Nanobody substitutions against a Marinitoga nuclease domain protein

The target is a PD-(D/E)XK nuclease domain-containing protein from unclassified Marinitoga.

Target sequence: KRYGLVKKYILDYPNLEVKNSFSKLILEANYGLKEDELEIVNEIYIKIAENDIKGLIEEIKKIISAIPYNLHKKEEKYYHSLIFTIIASAGIDVKAEELTNLGRSDLVIDFDERIYLFEIKVDKSAIDAINQIKEKKYYEKYKGKEIYIIGINIDSEKRNIDDYIIEKI

Starting nanobody, numbered sequentially like the target: QVKLQESGGGLVQPGESLTLSCAVSVRDFRDTILGWYRQAPGKQREMVASIFPFGYTNYLDSVKGRFTVSRDNTKNTVKLQMNSLKPEDTAIYYCNAFVFQRGGNGDYWGQGTQVTVSS

In silico complex, binder last:
């Protein structure tokens, strides 16, 4: 099953090795991630393809914990940009700050007829993030698709994800 | 088709300022990583500043506090404000867009604009 997913990934992304090395260079240059640590970015694609949202978040946590502590920033846009770049570097079609009639969602992934809507908070709570998605109804524009909403909280002292909530709409 | 066009280069004296601007023609500008690189004669191209989705920025240590990168997601432009220019800032400056896309990421460059700071 994993072999089949990896083979499909290779066939769907010709010259992926060359193009992924540019993404790895961006992560290394801008976030201090080393080449060995960048190998786990490939697991991001597999987790999304398997619809394993908990596994996806755990892989993101592993990548974040590999960043040297002195390179972390406390600001929300640092973590938003980092998480976006990790996902995008895995070859996933991710949109940043998608506009809706009631506001901007943080991250949206559209994969194989499934929509994943992320809201990311720093030093608040995953329930705050989920409540914002529901209040702003970011998912309404995707009505008719399989939709998951994901609230994530970052603890800036721990420099990583400390809580998350996943709901199917 | 991704197109980048720089403007704003020129000849200035030490301590003066310049603003470089880059118009970027790309479908999903908000989702691109944008940057400014420079190359002096006989040297390798180096990153000067980058700006990510959500507005997170990085700078070359030697330009921190003097240069500011910004993006305008409504006009699809990225700018580099260069203050307190020094002769060692003399180089061709290139606009860069790194585009995440299905079927392969793309790294796109403008033609460059010359910045010369007289010694």
């Amino acid at each position: 099953k994993r072999y089949g997913l990896v083979k499909k990934y290779i066939l769907d992304y010709p010259n992926l090795e060359v193009k992924n090395s540019f993404s790895k260079l961006i992560l290394e240059a801008n976030y201090g991630l080393k080449e060995d640590e960048l190998e786990i970015v490939n697991e991001i694609y597999i987790k999304i393809a398997e619809n394993d949202i908990k596994g996806l978040i755990e892989e993101i946590k592993k990548i974040i914990s590999a960043i040297p502590y002195n390179l972390h920033k406390k600001e929300e846009k640092y973590y938003h940009s980092l998480i976006f770049t990790i996902i995008a570097s895995a070859g996933i079609d991710v949109k940043a700050e998608e506009l809706t009639n009631l506001g901007r969602s943080d991250l949206v992934i559209d994969f194989d007829e499934r929509i994943y809507l992320f809201e990311i908070k720093v030093d608040k709570s995953a329930i705050d993030a989920i409540n914002q998605i529901k209040e702003k109804k970011y998912y309404e524009k995707y009505k008719g698709k399989e939709i998951y909403i994901i609230g994530i909280n970052i603890d800036s002292e721990k420099r990583n994800i400390d809580d998350y909530i996943i709901e199917k709409i | 088709q991704v197109k980048l066009q720089e403007s704003g280069g020129g000849l200035v004296q030490p301590g003066e300022s310049l603003t470089l601007s880059c118009a970027v023609s790309v479908r999903d500008f908000r989702d691109t990583i944008l940057g400014w690189y420079r190359q002096a004669p006989g040297k390798q191209r180096e990153m000067v500043a980058s700006i990510f989705p959500f507005g997170y920025t990085n700078y070359l240590d030697s330009v921190k506090g003097r240069f500011t990168v910004s993006r305008d997601n409504t006009k699809n432009t990225v700018k580099l404000q260069m203050n307190s220019l020094k002769p060692e800032d003399t180089a061709i400056y290139y606009c860069n867009a790194f585009v995440f896309q299905r079927g392969g990421n793309g790294d796109y460059w403008g033609q460059g604009t010359q910045v010369t700071v007289s010694s």

All structures and effects on binding here are computed rather than measured, and they may be mistaken.

1. What does F54R/R102L do to the starting design? The variant ranks far lower. Beforehand, binder F54 sits against target H80, F84, A96, E97, D106 and L107, and binder R102 against target Y13. The variant cannot be placed reliably, so its contacts are unknown. Putting a charge into the partly hydrophobic site of F54 is a plausible cause, though R102L may contribute. The starting design remains the template, the best design so far, on which each trial builds.

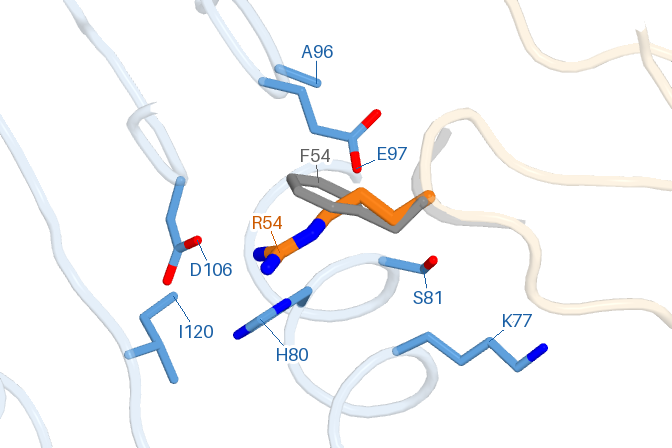
F54R, laid onto the earlier pose near target H80, E97 and D106, with the old side chain gray, the new one orange and target residues blue. These views use one predicted model apiece and draw its polar contacts as dashes; the description keeps to bonds found in a majority of the models.

2. How does F54Y/G55D, in CDR2, compare with the template? It is a better predicted binder and becomes the template. Binder Y54 keeps most of the phenylalanine's contacts, trades target L107 for S81, and hydrogen-bonds to the backbone of target D106. Binder position 55 only grazes target K77 before and after. Adding a hydroxyl while keeping the ring is the likelier benefit, but the substitutions are not tested separately.

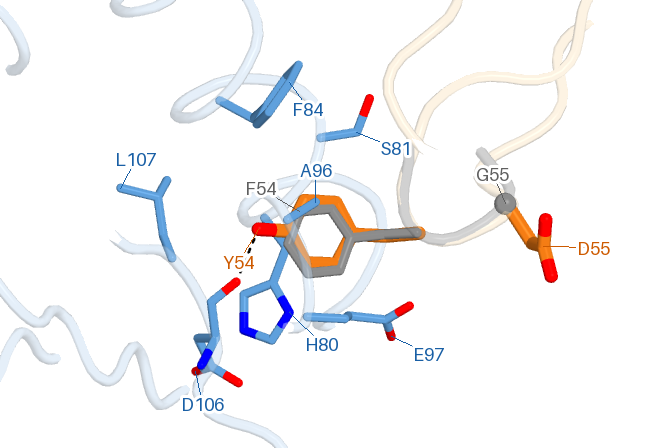
F54Y/G55D with target H80, S81, F84 and D106.

3. What follows from P53L, next door in CDR2? It is predicted to be tolerated, ranking about level, and the template stays. Leucine rests against target F84 just as proline does, suggesting that either nonpolar side chain serves. Elsewhere, binder W109 gains contact with target L25, while binder D28 loses its salt bridge to target K95, changes that may offset each other.

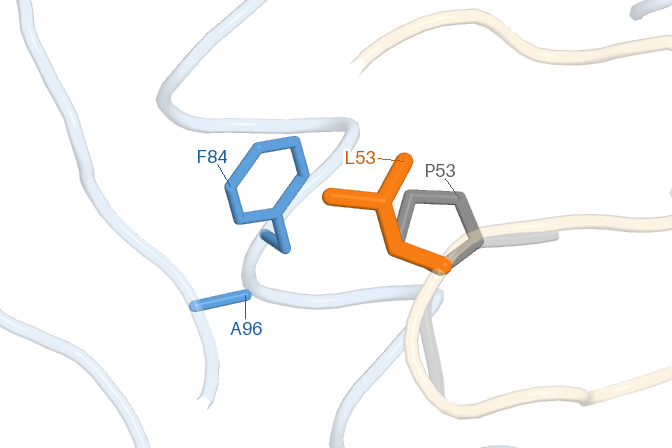
P53L beside target F84 and A96.

4. Does N58E, in CDR2, change the ranking? It scores above the template and is carried forward. Binder N58 only brushes target A29 and N30, and E58 has no lasting partner. Binder S50 also loses its hydrogen bond to target N30, and binder F52 its contact with target Y31. These contacts do not explain the gain.

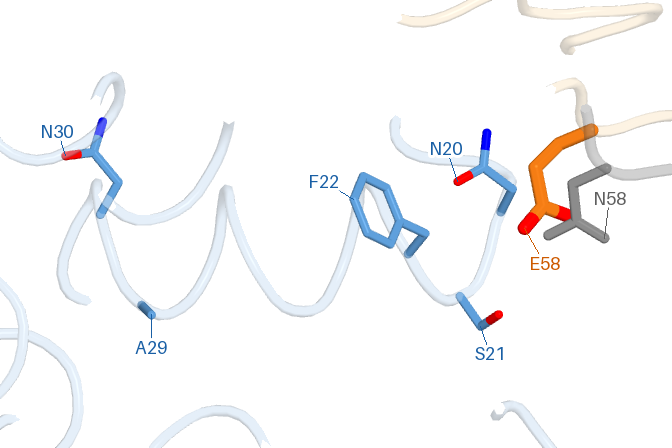
N58E with target A29 and N30.

5. How does S50N/G106E/D107L fare? The combination is computed to be unfavorable and is dropped. None of the original residues holds a steady target contact. In a shifted pose, binder N50 lightly touches target N30, binder L107 in CDR3 lies against target F22, and binder E106 stays unengaged. The new hydrophobic contact appears insufficient to make up for the rearrangement.

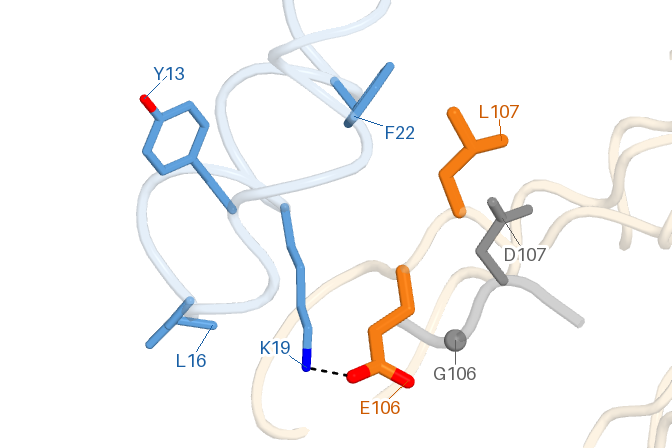
D107L/G106E near target Y13, K19 and F22.

6. What about D107L alone? It ranks lower than the template. Binder D107 has no steady partner, and the leucine only skims target L25 as the pose shifts. A largely exposed hydrophobic side chain may be a poor exchange for a well-solvated aspartate. This substitution could therefore account for some of the loss in trial 5.

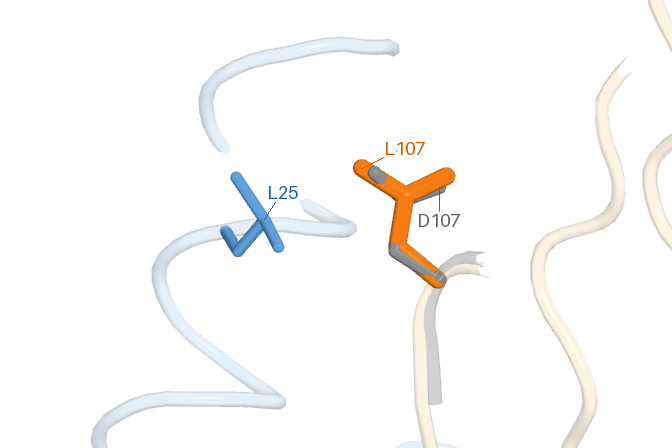
D107L near target L25, with the old binder laid onto the new pose.

7. What is the effect of D31N/N105F, in CDR1 and CDR3? The variant is a poorer predicted binder, so the template stays. Binder N31 retains the hydrogen bond to the backbone of target A96 but, being neutral, gives up the salt bridge to target K95. Binder position 105, previously free, now meets target K19, F22 and S89. The lost charge pair may outweigh the added packing in this setting.

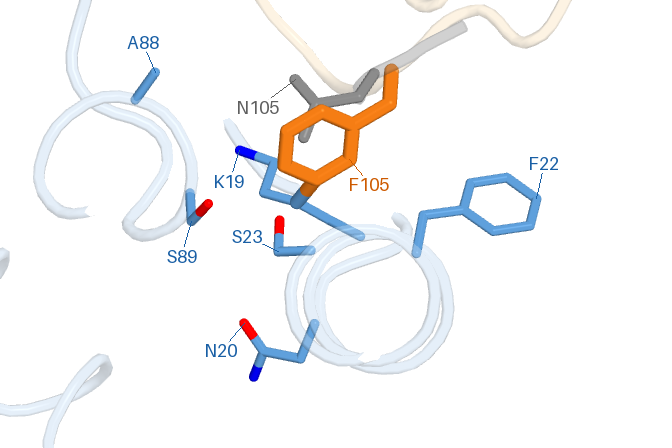
N105F near target K19, F22 and S89, with the old binder laid onto the new pose.

8. Where does D28N/F52L/Y54F rank? It scores below the template. Binder N28 loses the aspartate's salt bridge to target K95, and binder F54 lacks the hydroxyl that bonds to the backbone of target D106. Binder L52 settles against target N30 and Y31, whereas F52 only grazes target S81 and T85. The polar losses plausibly dominate, leaving the leucine's own effect unknown.

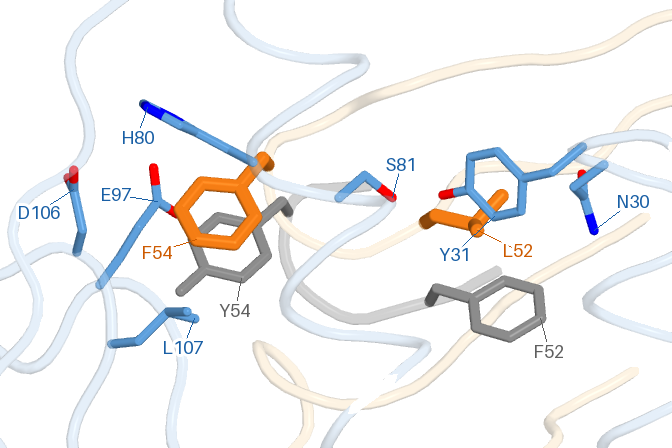
Y54F/F52L with target N30, Y31, H80 and D106.

9. What happens with S50R/F100Y? The pair is predicted to be severely damaging. Binder R50 reaches target N30 with a hydrogen bond that the serine lacks in this template. In CDR3, binder Y100 keeps the phenylalanine's contacts with target F84 and A88 but loses S89, and the pose moves. A bulky charge at 50 or a hydroxyl on the nonpolar patch at 100 could be responsible.

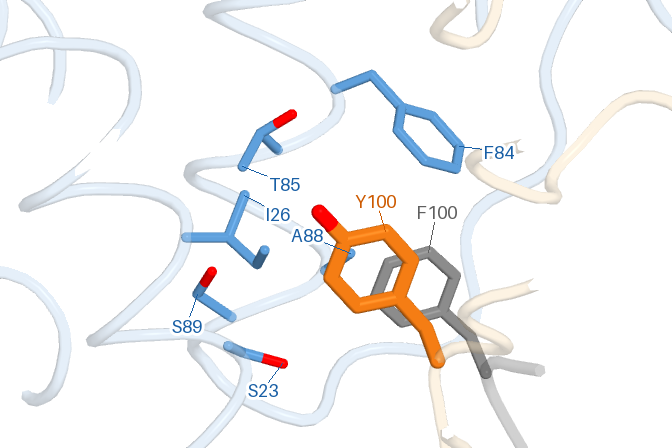
F100Y among target F84, A88 and S89.

10. How does D31N/F52I/N105F compare with the template? It ranks higher, and all three substitutions are carried forward. Binder I52 fits against target N30, Y31 and S81, where F52 makes only glancing contacts. Binder N31 keeps the backbone bond to target A96 without the K95 salt bridge, and binder F105 gains target V18, F22 and S89. The pose shifts, bringing binder I33 onto target F22 and F84 and letting framework Y37 hydrogen-bond to the backbone of target L25. Only F52I separates this variant from trial 7, so it makes the difference in this background, perhaps because a smaller, branched side chain lets the binder seat more closely.

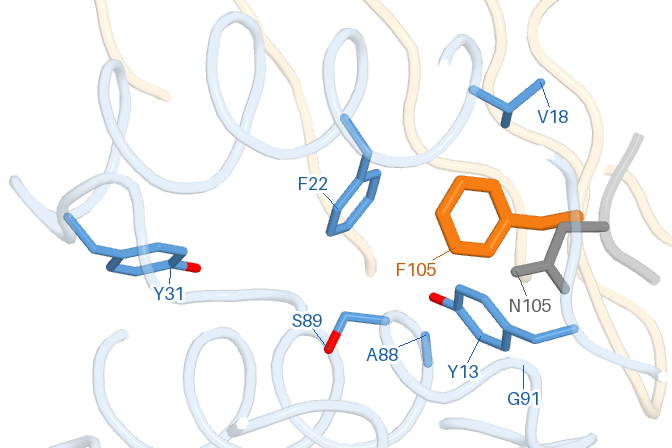
N105F with target V18, F22 and S89.

11. What does S50N do on its own? It scores about the same as the template and is not adopted. Binder S50 now hydrogen-bonds to target N30, and asparagine does likewise, so either small, neutral, polar residue seems adequate. The bond from binder Y37 to target L25 and the contact of binder I52 with target N30 disappear at no evident net cost.

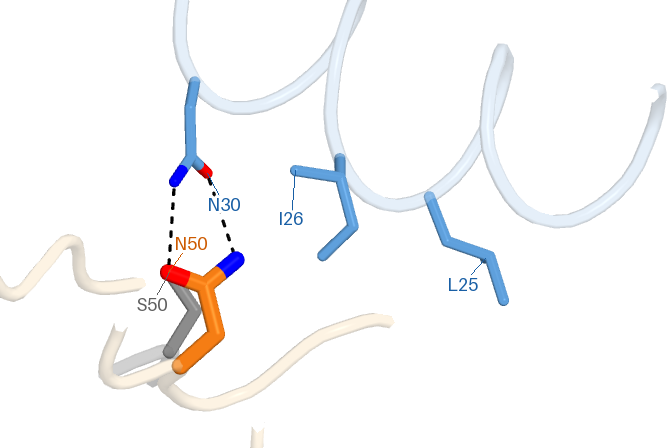
S50N near target L25, I26 and N30.

12. How does the design respond to Y54W/F100M? It becomes a far poorer predicted binder. Binder W54 occupies much the same site as tyrosine, but hydrogen-bonds to target E97 instead of the D106 backbone. Binder M100 keeps target A88 and loses the phenylalanine's contact with target F22. Either the larger ring at 54 or the missing aromatic packing at 100 may be costly, and neither substitution is kept.

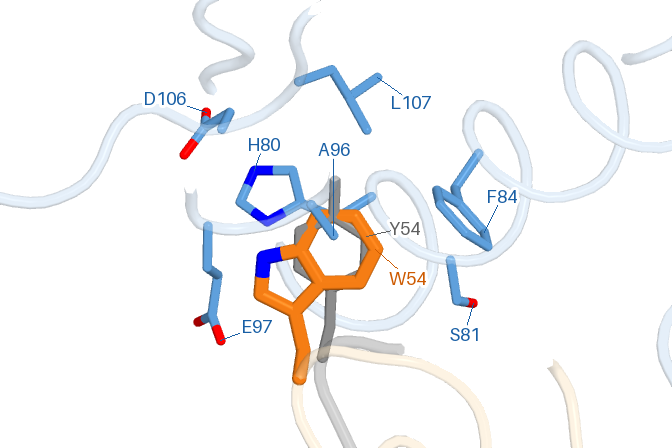
Y54W among target H80, F84, E97 and D106.

13. What comes of S50N/Q101R/G106E? The set is computed to be unfavorable. Binder N50 keeps the hydrogen bond to target N30 and adds contact with target I26. Binder R101 loses the glutamine's faint touch on target G91, and binder position 106 remains free. Since S50N alone is neutral, the charged CDR3 substitutions are the likelier cause, though their own contacts reveal little about why.

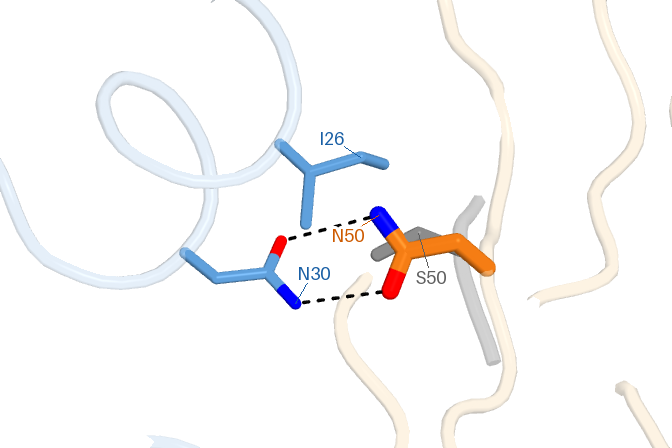
S50N beside target I26 and N30.

14. Where does D28N/G104S stand against the template? It ranks lower. Binder N28 cannot keep the salt bridge to target K95, and binder S104 loses the glycine's slight contact with target D12. Binder Y37 also leaves target L25. Together with trial 8, this suggests that the charge at 28 is useful, although replacing a flexible loop glycine could matter too.

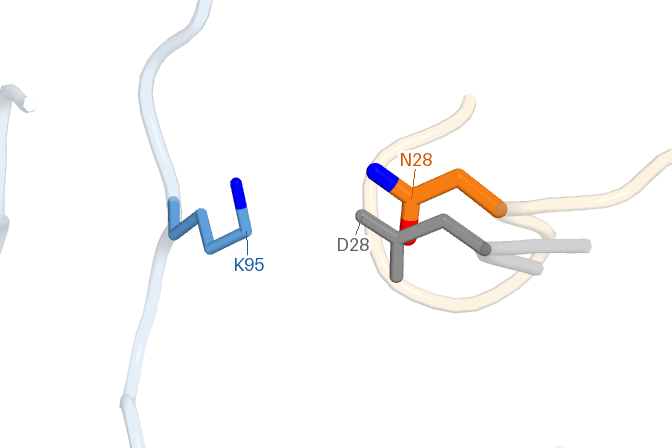
D28N with target K95.

15. What is the result of N31S/Y54F/R102S? The variant scores far below the template. Binder S31 still bonds to the backbone of target A96 but no longer lies against target K95. Binder F54 loses the hydrogen bond to target D106, and binder S102 loses the arginine's salt bridge to target D112. The pose shifts, possibly because anchors in all three loops weaken together.

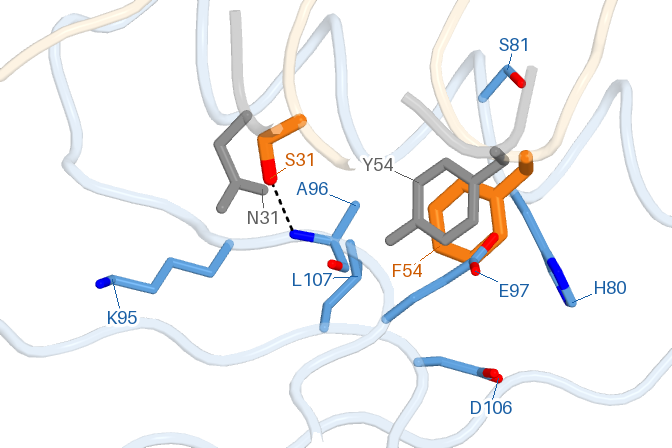
Y54F/N31S with target H80, K95, A96 and D106.

16. How does I33V/S50D/D107N turn out? It is computed to be highly unfavorable. Binder I33 contacts target F22, I26 and F84, while the shorter valine scarcely reaches I26. Binder D50 preserves the hydrogen bond to target N30, but binder N107 gives up the aspartate's contact with target V18 and hydrogen bond to S21. The pose shifts, and thinner hydrophobic packing, the new charge at 50 and the lost bond are all possible causes.

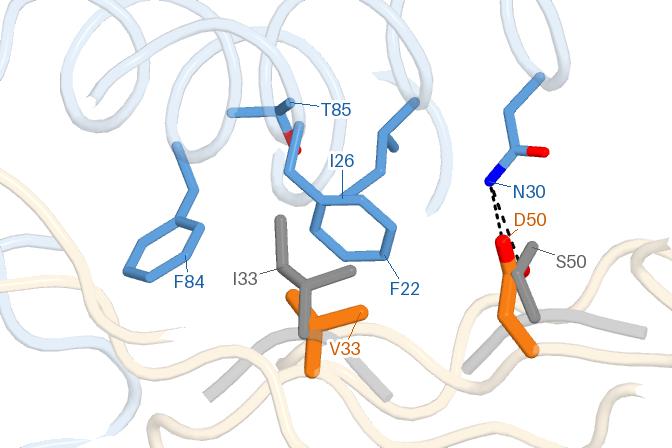
I33V/S50D near target F22, I26, N30 and F84.

17. What does Y54M/G103P do? The pair ranks far lower, and the template stays. Binder M54 still touches target H80, A96 and E97 and adds L107, but loses S81, F84 and the D106 backbone bond. Binder P103 loses the glycine's marginal contact with target D12. Methionine probably fills the tyrosine's site less well, and proline may also constrain CDR3.

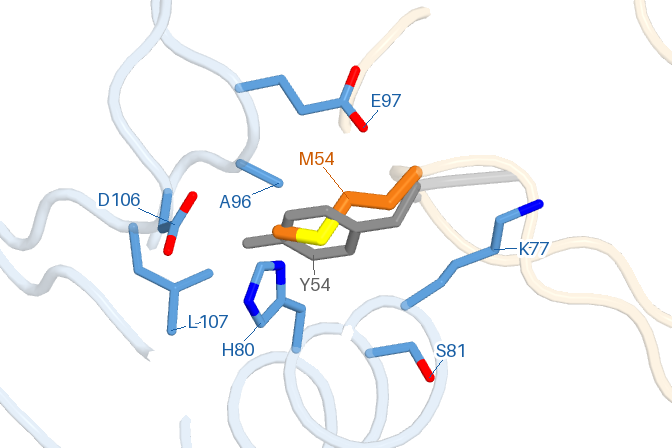
Y54M among target H80, A96, E97 and L107.

The best design comes from trial 10 and carries D31N/F52I/F54Y/G55D/N58E/N105F. It ranks far higher than the start, and its interface is predicted with confidence.

Final sequence: QVKLQESGGGLVQPGESLTLSCAVSVRDFRNTILGWYRQAPGKQREMVASIIPYDYTEYLDSVKGRFTVSRDNTKNTVKLQMNSLKPEDTAIYYCNAFVFQRGGFGDYWGQGTQVTVSS

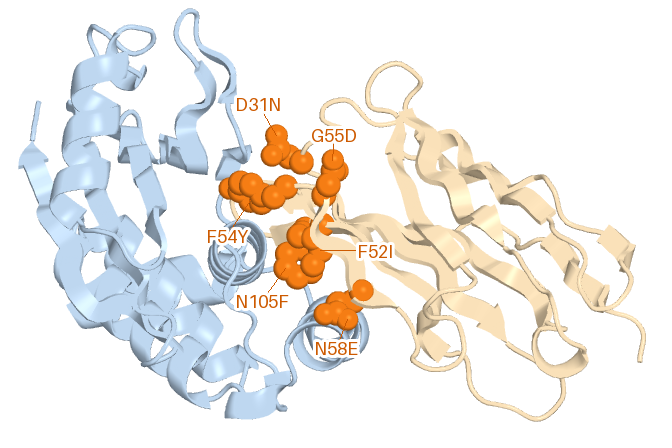
The final complex, with the target pale blue, the binder pale orange and the side chains that differ from the start as orange spheres.

The predictions favor a binder with tyrosine at 54, its ring against target H80 and F84 and its hydroxyl able to reach the D106 backbone. Every variant replacing it ranks lower, though always alongside other substitutions. Isoleucine is favored at binder position 52, at least together with N31 and F105. Binder I33, F98, F100 and F105 supply hydrophobic side chains to the helical surface around target F22, I26, F84 and A88.

Around this core, the favored design pairs binder D28 with target K95, binder E58 with target K73 and binder R102 with target D112. Binder N31 and D107 hydrogen-bond to target A96 and S21, respectively. Binder position 50 accepts serine or asparagine facing target N30, and 53 accepts proline or leucine against target F84.

The predictions disfavor leucine at binder position 107 in the background tested. Less certainly, since the evidence comes from combined substitutions, they argue against charges at 50 or 54, shortening I33, replacing F100, and removing the charge of D28 or R102. An added contact often fails to raise the ranking when existing ones are lost along the way.